Review of antibody Fv variants against UniProt F1RD40

The target was the protein with UniProt accession F1RD40, represented by this sequence: FNISVQSGYEAISQELCVVTCLKDLTSVVDIKTSSRPAMIGSLTDGSTETFWESGDEDKNKTKSITISCVKGINASYVSVHVDNSRDIGNKVTSMIFLCGKAVEDLCRIKQIDLDSRHMGWVTSELPGGDHHVIKIELKGPENTLRVRQVKVLGWKEGESIKIAGQISASVAQQKNCEA

The starting Fv, with its heavy and light chains each numbered sequentially, was: VH: QVQLVQSGAEVKKPGASVKVSCKASGYTFTSYDIHWVRQATGQGLEWMGVMNPYSGDTYYAQKFQGRVTMTRNTSISTAYMELSSLRSEDTAVYYCAREGFDYPYFDYWGQGTTVTVSS VL: QSVLTQPPSVSAAPGQKVTISCSGSSSNIYDYWVHWYQQLPGTAPKLLIYDNYRRPSGIPDRFSGSKSGTSATLGITGLQTGDEADYYCGTFDESLSAGVVFGGGTKLTVL

In silico complex, binder last:
């Protein structure tokens, strides 16, 4: 599977892409890390050769990446690229995905465990609804860990959504899409 | 709603120790690190260290290594800072402060505890 | 030692704009988020700006923050007499004894 829906997503079905018109929203969301904020650019630069590495601010804490969406931005999937085969002293072996309306309302969605040689994207589907904050808690056997990319796939209200909504509503509902 | 309430003013002699308490309410005490910051009269803020209330782990500013101990009692949601071998230059207001969401900025502060060291 | 440098004082008339600078280094401001605290006379510090530019709930948008290189700036527009306070920048410092550092503070007088 391929192209432009994104370099970051594995196995998204062609049927899902056609019906929903999902877009790469990574450049329009706000990203915060638990440490080393100067390395955040490495998460969003489109390269798996650069990395964010956790630092001394979160040495005794859970490491995390938090994504905030402004009104009108609707995230459907979040993907995280790690490379445990290269990042031998900075492995990520578990990710916990949370979302909610605000940081104080986060609920756990799922946990994905990775083997010590995992290389590639780890993707979580986000539940539908009104969530504005996504948190990814990262665990590994070492004191520090590395993440090489983050991608957010979804849709933006007020532009493509009316066209996509008409298509979706026609398929599922029928006719009200003209309104 | 989040509130940090500190113990009252202390007067100490040089060489003594002081222990300041900081009782937290309005949030899950063990979910946010507690920092201690002091301020001498007419002076700026000076960071002393941090304590993780879940684990009890600490990290102290080098200036205070060997003289400061930060602890907690999770059953009463209370953090403590003890400073030993007091000197006159330790005269200051001592604050506890809660670390913000996933990064060391201080979103809530205690009211401060004045410690006066005089002979 | 890494020390954040702020002007000792600034002043301006009500309704005017003022900026307060915070100068650091590659071991602190360059790589780490900067926060600002307001301390009204006789009170504890209060968070004013976090993560360079974000405002906590309840802080009016006439307070703003920014960062460029090794410097951070707090901007205050529409000055009010109630803004008379000491203002501190703070950030993480990765030098020899990693930890939080503060600027020396800036006293704002509204004339």
């Amino acid at each position: 599977f391929n192209i432009s829906v994104q370099s970051g997503y594995e196995a998204i079905s062609q049927e899902l892409c056609v019906v929903t018109c999902l877009k790469d929203l990574t450049s329009v969301v706000d990203i915060k890390t638990s440490s080393r904020p100067a390395m955040i650019g490495s998460l969003t630069d489109g390269s798996t050769e650069t990395f964010w590495e956790s630092g001394d601010e979160d040495k005794n804490k859970t490491k995390s990446i938090t994504i905030s969406c402004v009104k009108g931005i609707n995230a459907s999937y979040v993907s995280v690229h790690v490379d445990n085969s290269r990042d031998i002293g900075n492995k990520v072996t578990s990710m916990i995905f949370l979302c909610g309306k605000a940081v104080e309302d986060l609920c756990r969605i799922k946990q994905i465990d990775l083997d010590s040689r995992h290389m590639g994207w780890v993707t979580s589907e986000l539940p539908g609804g009104d969530h504005h904050v996504i948190k990814i808690e990262l665990k590994g056997p070492e004191n520090t860990l590395r993440v090489r990319q983050v991608k957010v796939l979804g849709w933006k209200e007020g532009e493509s959504i009316k066209i996509a909504g008409q298509i979706s509503a026609s398929v599922a509902q029928q006719k009200n899409c003209e309104a | 709603q989040v509130q940090l309430v500190q113990s009252g003013a202390e007067v100490k002699k040089p060489g003594a120790s002081v222990k300041v308490s900081c009782k937290a309410s309005g949030y899950t005490f063990t979910s946010y690190d507690i920092h201690w910051v002091r301020q001498a009269t007419g002076q700026g803020l000076e960071w002393m260290g941090v304590m993780n209330p879940y684990s009890g782990d600490t990290y102290y500013a080098q200036k205070f290594q060997g003289r400061v101990t930060m602890t907690r009692n999770t059953s009463i949601s209370t953090a403590y800072m003890e400073l030993s071998s007091l000197r006159s230059e330790d005269t200051a207001v001592y604050y506890c402060a809660r670390e913000g969401f996933d990064y060391p900025y201080f979103d809530y502060w205690g009211q401060g505890t004045t410690v006066t060291v005089s002979s | 030692q890494s020390v954040l440098t702020q002007p000792p004082s600034v002043s301006a008339a009500p309704g005017q704009k003022v900026t307060i600078s915070c100068s650091g280094s590659s071991s602190n401001i360059y790589d780490y988020w900067v926060h600002w605290y307001q301390q009204l006379p006789g009170t504890a510090p209060k968070l004013l700006i976090y993560d360079n530019y974000r405002r906590p709930s309840g802080i009016p948008d006439r307070f703003s923050g920014s960062k460029s290189g090794t410097s951070a700036t707090l901007g205050i527009t529409g000055l009010q007499t109630g803004d008379e306070a000491d203002y501190y920048c703070g950030t993480f410092d990765e030098s020899l004894s990693a930890g939080v550092v503060f600027g020396g503070g800036t006293k704002l007088t509204v004339l």

None of these binders was made or assayed, and all structures and binding effects are computed predictions.

1. The first design carried heavy Y105→Q in CDR-H3, where the tyrosine only grazed target K32. Predicted affinity for the target worsened sharply, and the starting Fv remained the working design. The variant could not be placed on the target with confidence. So faint a contact did not explain so large a loss; the ring may instead have supported the shape of CDR-H3 or its fit against the light chain.

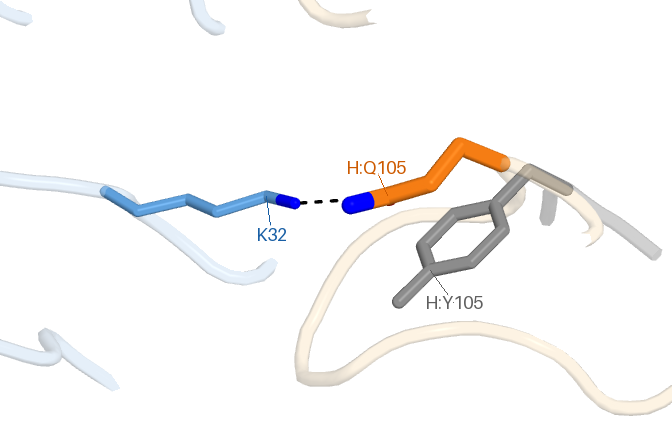
Heavy Y105→Q is shown with target K32, with the old side chain in gray, the new one in orange and target residues in blue. Only one of the repeated predictions is pictured each time, with dashes for its possible hydrogen bonds; the text follows the consensus of the predictions, so the two can differ.

2. Light F92→W changed a CDR-L3 phenylalanine that lay against target D56 and E57. The variant's predicted engagement with the target intensified, and it became the working design. The tryptophan rested on the same residues, so no new partner accounted for the gain. Its larger ring probably covered this acidic, helical stretch more fully.

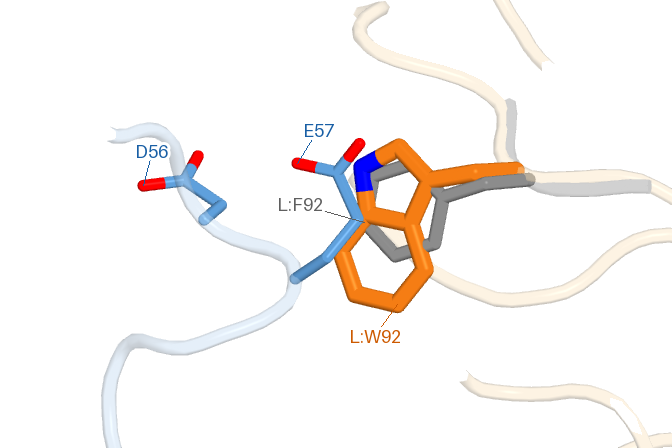
Light F92→W is shown with target D56 and E57.

3. Heavy V50→E replaced a CDR-H2 valine that just reached target N60. In this variant, modelled recognition of the target was about equal to that of the working design, and the mutation was not kept. The glutamate leaned on target K59 and formed salt bridges with target K59 and K61, while heavy D33 and F101 gained packing against target K61 and K32, respectively. However, heavy N52 and light D31 lost their hydrogen bonds to the target backbone, and heavy P104 came away from target E57. These losses, along with the cost of stripping water from a charge, may have cancelled the gains.

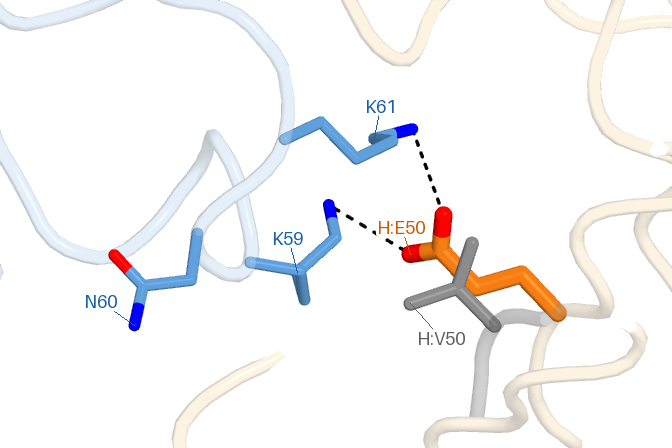
Heavy V50→E is shown with target K59, N60 and K61.

4. Light R54→Y altered a CDR-L2 arginine that formed a salt bridge with target D30. Versus the working design, the variant was predicted to be the weaker binder, and it was set aside. The tyrosine made only glancing contact with target D30. The likely cause was the missing positive charge, since a neutral ring cannot form an ion pair with aspartate.

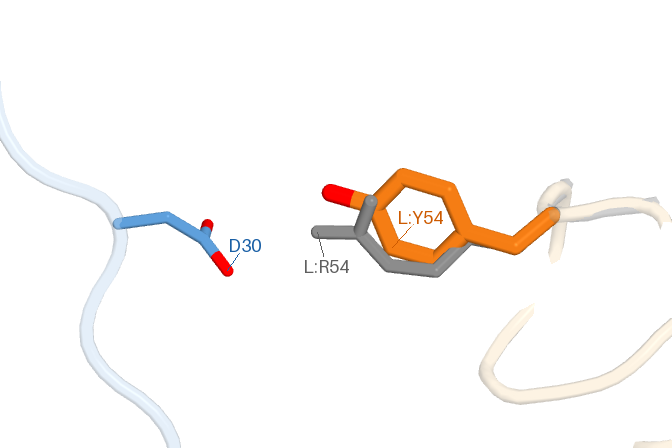
Light R54→Y is shown with target D30.

5. Light W33→I changed a framework tryptophan that sat against target K32, P37 and I40. The computed interaction with the target suffered badly, and the working design stayed as it was. No reliable bound arrangement emerged, so the isoleucine's contacts were unknown. A short, branched side chain probably could not replace the broad, flat face that the ring had offered to this patch.

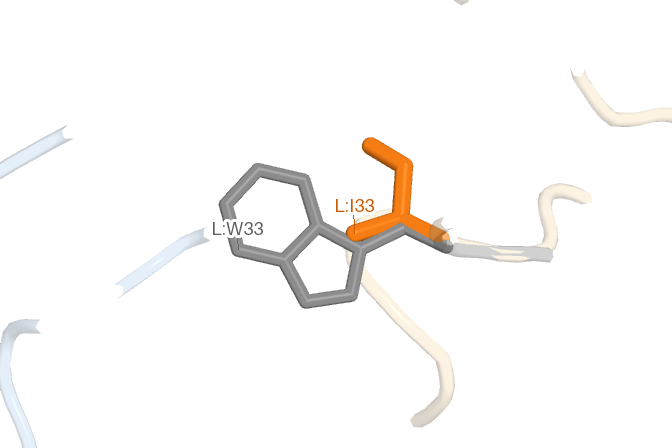
Light W33→I is shown with the earlier binder laid onto the new pose, with no target residue near enough to draw.

6. Light R54→K returned to the arginine paired with target D30. The predicted effect on binding was favorable, and the mutation joined light F92→W in the working design. The lysine kept the salt bridge. Together with the tyrosine result, this suggested that the position needed a positive charge, although the contacts did not explain why lysine did better than arginine.

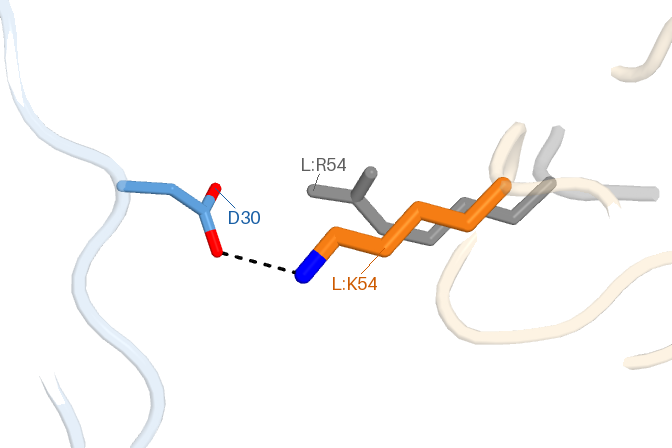
Light R54→K is shown with target D30.

7. Heavy Y105→Q / light D51→W changed two residues near target K32: the tyrosine brushed it, and the CDR-L2 aspartate formed a salt bridge with it. Computed affinity for the target worsened greatly, and neither mutation was carried forward. The modelled complex was too uncertain to interpret. Replacing a charge partner with a bulky ring could well have hurt, but heavy Y105→Q had already caused a large loss alone, so the effect of the tryptophan could not be separated.

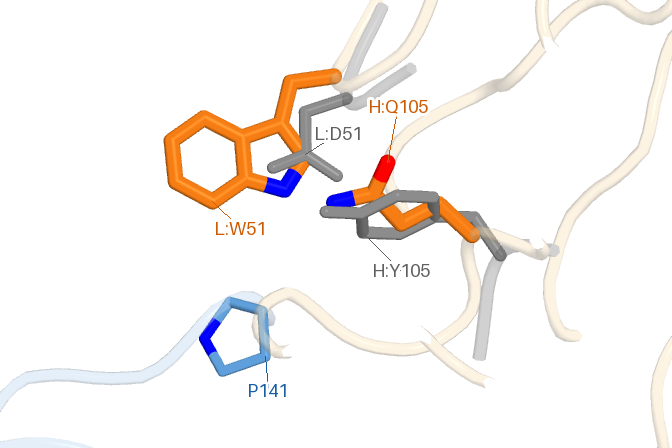
Heavy Y105→Q / light D51→W is shown with target P141, with the earlier binder laid onto the new pose.

8. Light W33→Q put an amide in place of the ring that met target K32, P37 and I40. The variant's expected engagement with the target faded severely, and the working design was retained. No trustworthy placement on the target was found. With both a polar and an aliphatic replacement faring poorly, the important feature seemed to be the aromatic ring, more than hydrophobicity or hydrogen bonding alone.

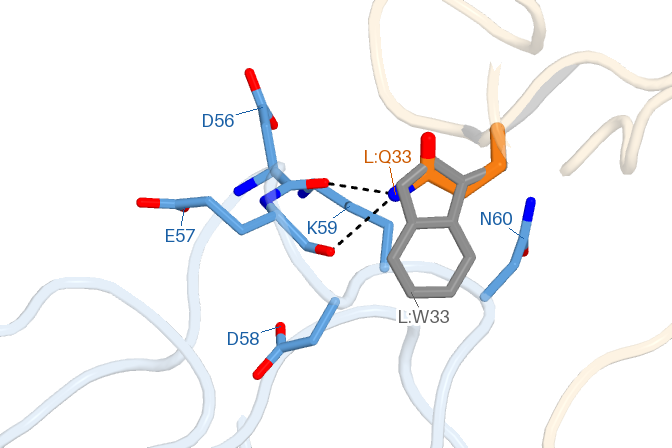
Light W33→Q is shown with target D56, E57, D58, K59 and N60, with the earlier binder laid onto the new pose.

9. Heavy V50→W / light W33→Y replaced a valine that by then had no lasting target contact and the tryptophan lying against target K32, P37 and I40. Predicted recognition of the target improved over the working design, and both mutations were adopted. Heavy W50 settled against target K59, while light Y33 still met target K32 and P37 but no longer I40. Heavy D33 gained a salt bridge with target K59 and packing against target K59 and K61. Heavy E99 lost its bridge to target K61, and some packing at target P37 and A38 also went. Plausibly the tyrosine preserved the needed aromatic face while the new tryptophan filled space beside the lysine, but neither mutation was tried alone.

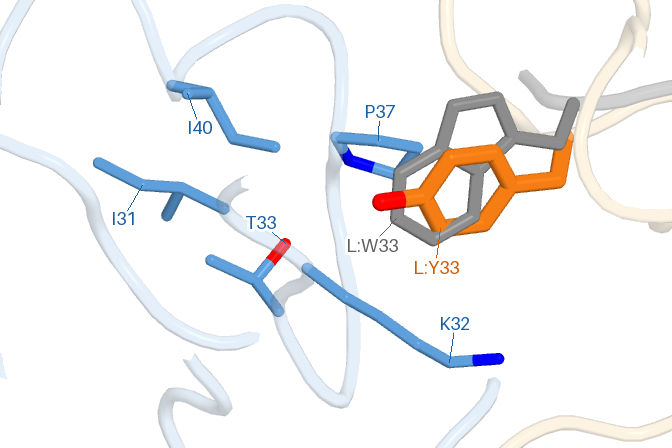
Light W33→Y is shown with target I31, K32, T33, P37 and I40.

10. Heavy E99→A changed a CDR-H3 glutamate that now formed a salt bridge with target K59. Versus the working design, the variant was predicted to be a far weaker binder, and the glutamate stayed. The model offered no dependable complex. Alanine probably left the target's K59 and K61 loop short of countercharge, and it may also have given less support to the base of CDR-H3.

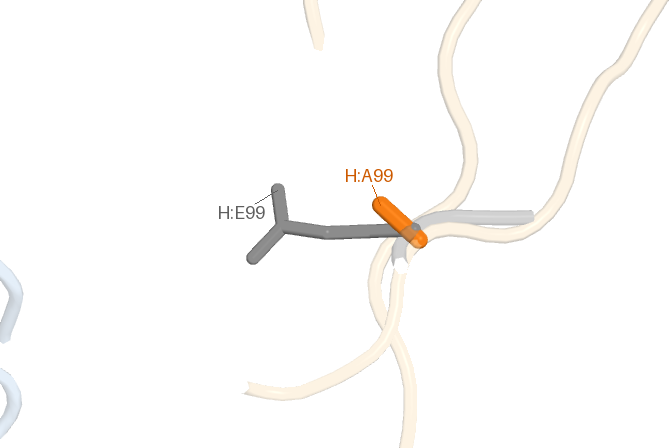
Heavy E99→A is shown with the earlier binder laid onto the new pose, with no target residue near enough to draw.

11. Heavy D33→R reversed the charge of a CDR-H1 aspartate that lay against target K59 and K61 and formed salt bridges with them. The modelled interaction with the target suffered heavily, and the mutation was dropped. The variant had no well-defined binding position. A long, positive side chain facing these lysines would be expected to turn attraction into repulsion and to crowd the loop as well.

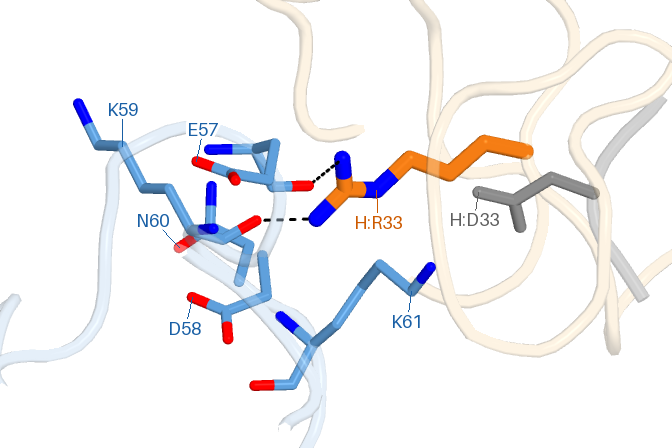
Heavy D33→R is shown with target E57, D58, K59, N60 and K61.

12. Heavy N52→Q / heavy Y105→E altered a CDR-H2 asparagine in marginal contact with target K61 and the tyrosine that skimmed target K32. The computed effect on binding was strongly unfavorable, and the working design was unchanged. No convincing complex was obtained. The loss could not be assigned to either mutation, but it fitted the idea that heavy Y105 had a structural role that a flexible polar residue could not fill, even an acidic one near a lysine.

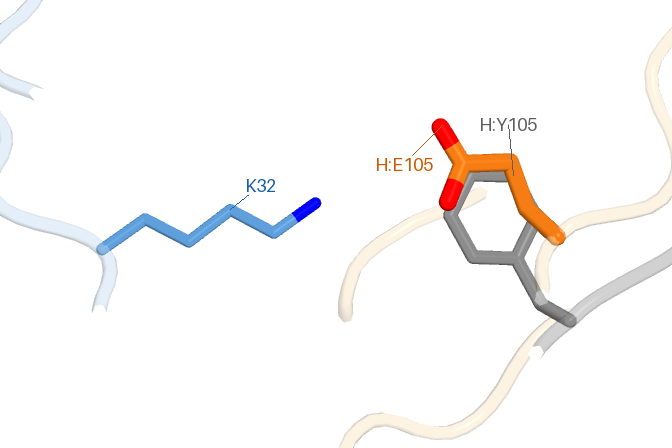
Heavy Y105→E is shown with target K32.

13. Heavy D102→T replaced a CDR-H3 aspartate that hydrogen-bonded to target S64 and formed a salt bridge with target K135. Predicted affinity for the target fell steeply, so the aspartate was kept. The variant's position on the target was unresolved. Threonine can form hydrogen bonds but carries no charge, which pointed to the lost ion pair as a likely cause; its branching might also have altered the loop's shape.

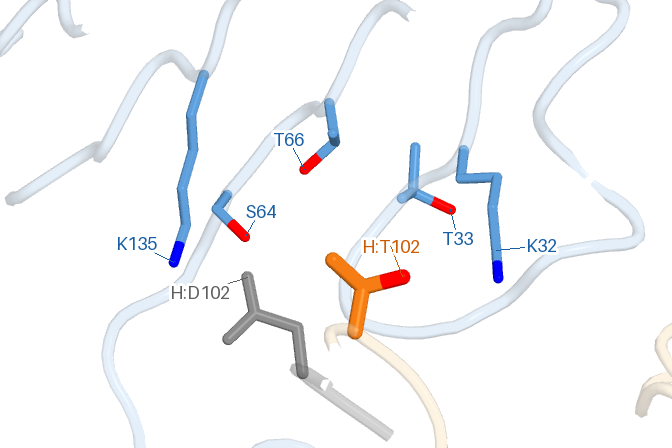
Heavy D102→T is shown with target K32, T33, S64, T66 and K135.

14. Light Y32→K / light E94→S changed a CDR-L1 tyrosine resting on target E57 and a CDR-L3 glutamate with no consistent target contact. The variant's modelled engagement with the target strengthened, and it became the working design. Light K32 kept the packing against target E57 and added a salt bridge to it, and light S94 hydrogen-bonded to target D56. Heavy W50, N52 and D57 all gained contact with target N60, though heavy D33 lost its packing on target K59 and light D31 its backbone hydrogen bond with target A38. Both mutations made the light chain less negative opposite an acidic patch, a plausible reason for the gain, but their separate shares were unknown.

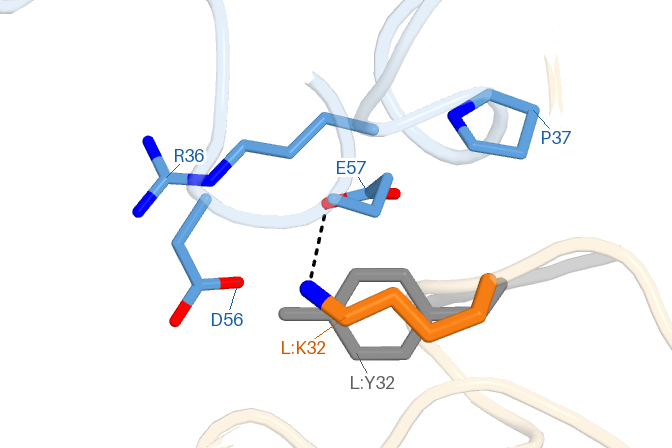
Light Y32→K is shown with target R36, P37, D56 and E57.

15. Light D51→A / light S94→E replaced the aspartate that packed and paired with target K32 and the serine bonded to target D56. Predicted recognition of the target was far poorer than in the working design, and neither mutation was kept. The alanine scarcely reached target K32, and the glutamate put a like charge close to target D56. CDR-H3 gained contacts with target K61, but heavy F101 lost its backbone hydrogen bond to target K32 and its packing against target T66 and L106. The missing salt bridge, the repulsion and the altered seating of the loop could each have contributed.

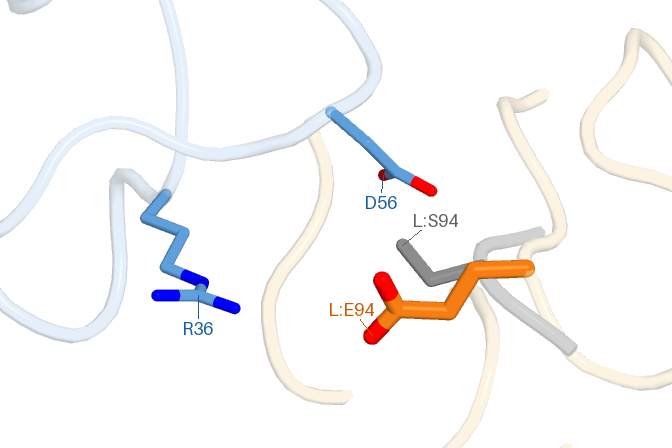
Light S94→E is shown with target R36 and D56.

16. Heavy N52→S / light D51→Q changed the asparagine now hydrogen-bonded to target N60 and, again, the aspartate paired with target K32. Versus the working design, the variant was computed to be a much weaker binder, and it was not adopted. The serine held no stable contact, and the glutamine only brushed target K32. Heavy D102 picked up a salt bridge to that lysine and light D31 met target R36, but heavy F101 lost the same contacts as in design 15. The repeated pattern suggested that the light D51 salt bridge helped seat CDR-H3, although that position was never mutated alone.

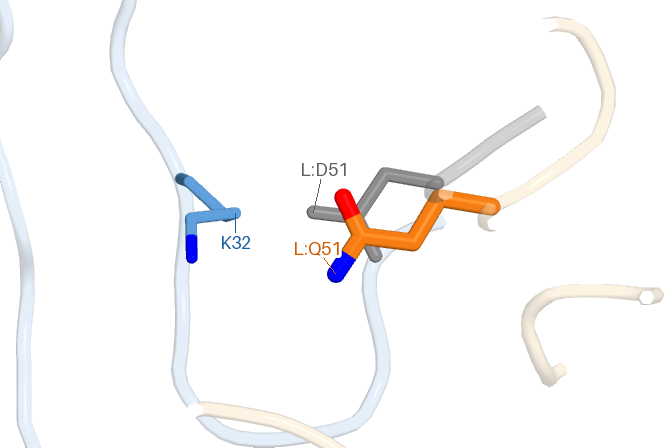
Light D51→Q is shown with target K32.

Design 14 ranked best in the series. It differed from the start by heavy V50→W / light Y32→K / light W33→Y / light R54→K / light F92→W / light E94→S. It was predicted to bind far better than the starting Fv, and its interface was modelled with confidence.

Its sequence was: VH: QVQLVQSGAEVKKPGASVKVSCKASGYTFTSYDIHWVRQATGQGLEWMGWMNPYSGDTYYAQKFQGRVTMTRNTSISTAYMELSSLRSEDTAVYYCAREGFDYPYFDYWGQGTTVTVSS VL: QSVLTQPPSVSAAPGQKVTISCSGSSSNIYDKYVHWYQQLPGTAPKLLIYDNYKRPSGIPDRFSGSKSGTSATLGITGLQTGDEADYYCGTWDSSLSAGVVFGGGTKLTVL

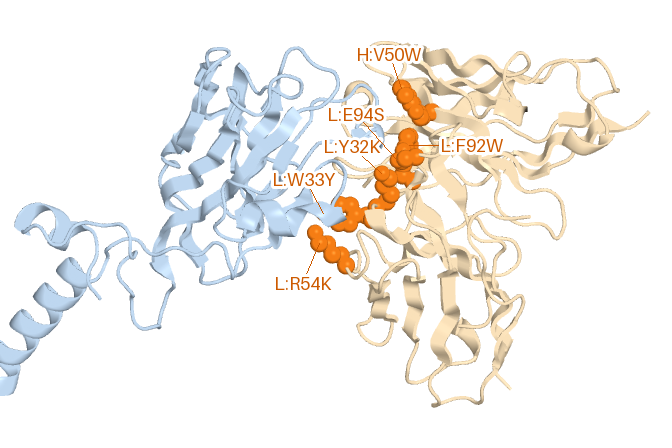
The whole final complex is shown with the target in pale blue, the binder in pale orange and the side chains that differ from the start as orange spheres.

Overall, the predictions favored a binder that matched the target's charges patch by patch. The target's lysines called for acidic partners: heavy D33 and E99 at target K59 and K61, heavy D102 at target K135 and, on less direct evidence, light D51 at target K32. The target's acidic residues suited basic or neutral polar partners, with lysine at light 54 facing target D30 and, as a jointly tested pair, lysine at light 32 and serine at light 94 facing target E57 and D56.

The predictions also favored aromatic rings: tryptophan at light 92 over target D56 and E57, tyrosine or tryptophan at light 33 against target K32 and P37, and tyrosine at heavy 105 despite its slight contact. Tryptophan at heavy 50, beside target K59 and N60, was supported only together with light Y33. Heavy F101, against target T66, V103, L106 and K135, and heavy Y103, against target S34 and E57, were central to the modelled interface but were never varied. The changes to avoid, by these predictions, were neutralizing or reversing the paired charges, removing the ring at light 33 or heavy 105 and, less certainly, placing an acid next to target D56.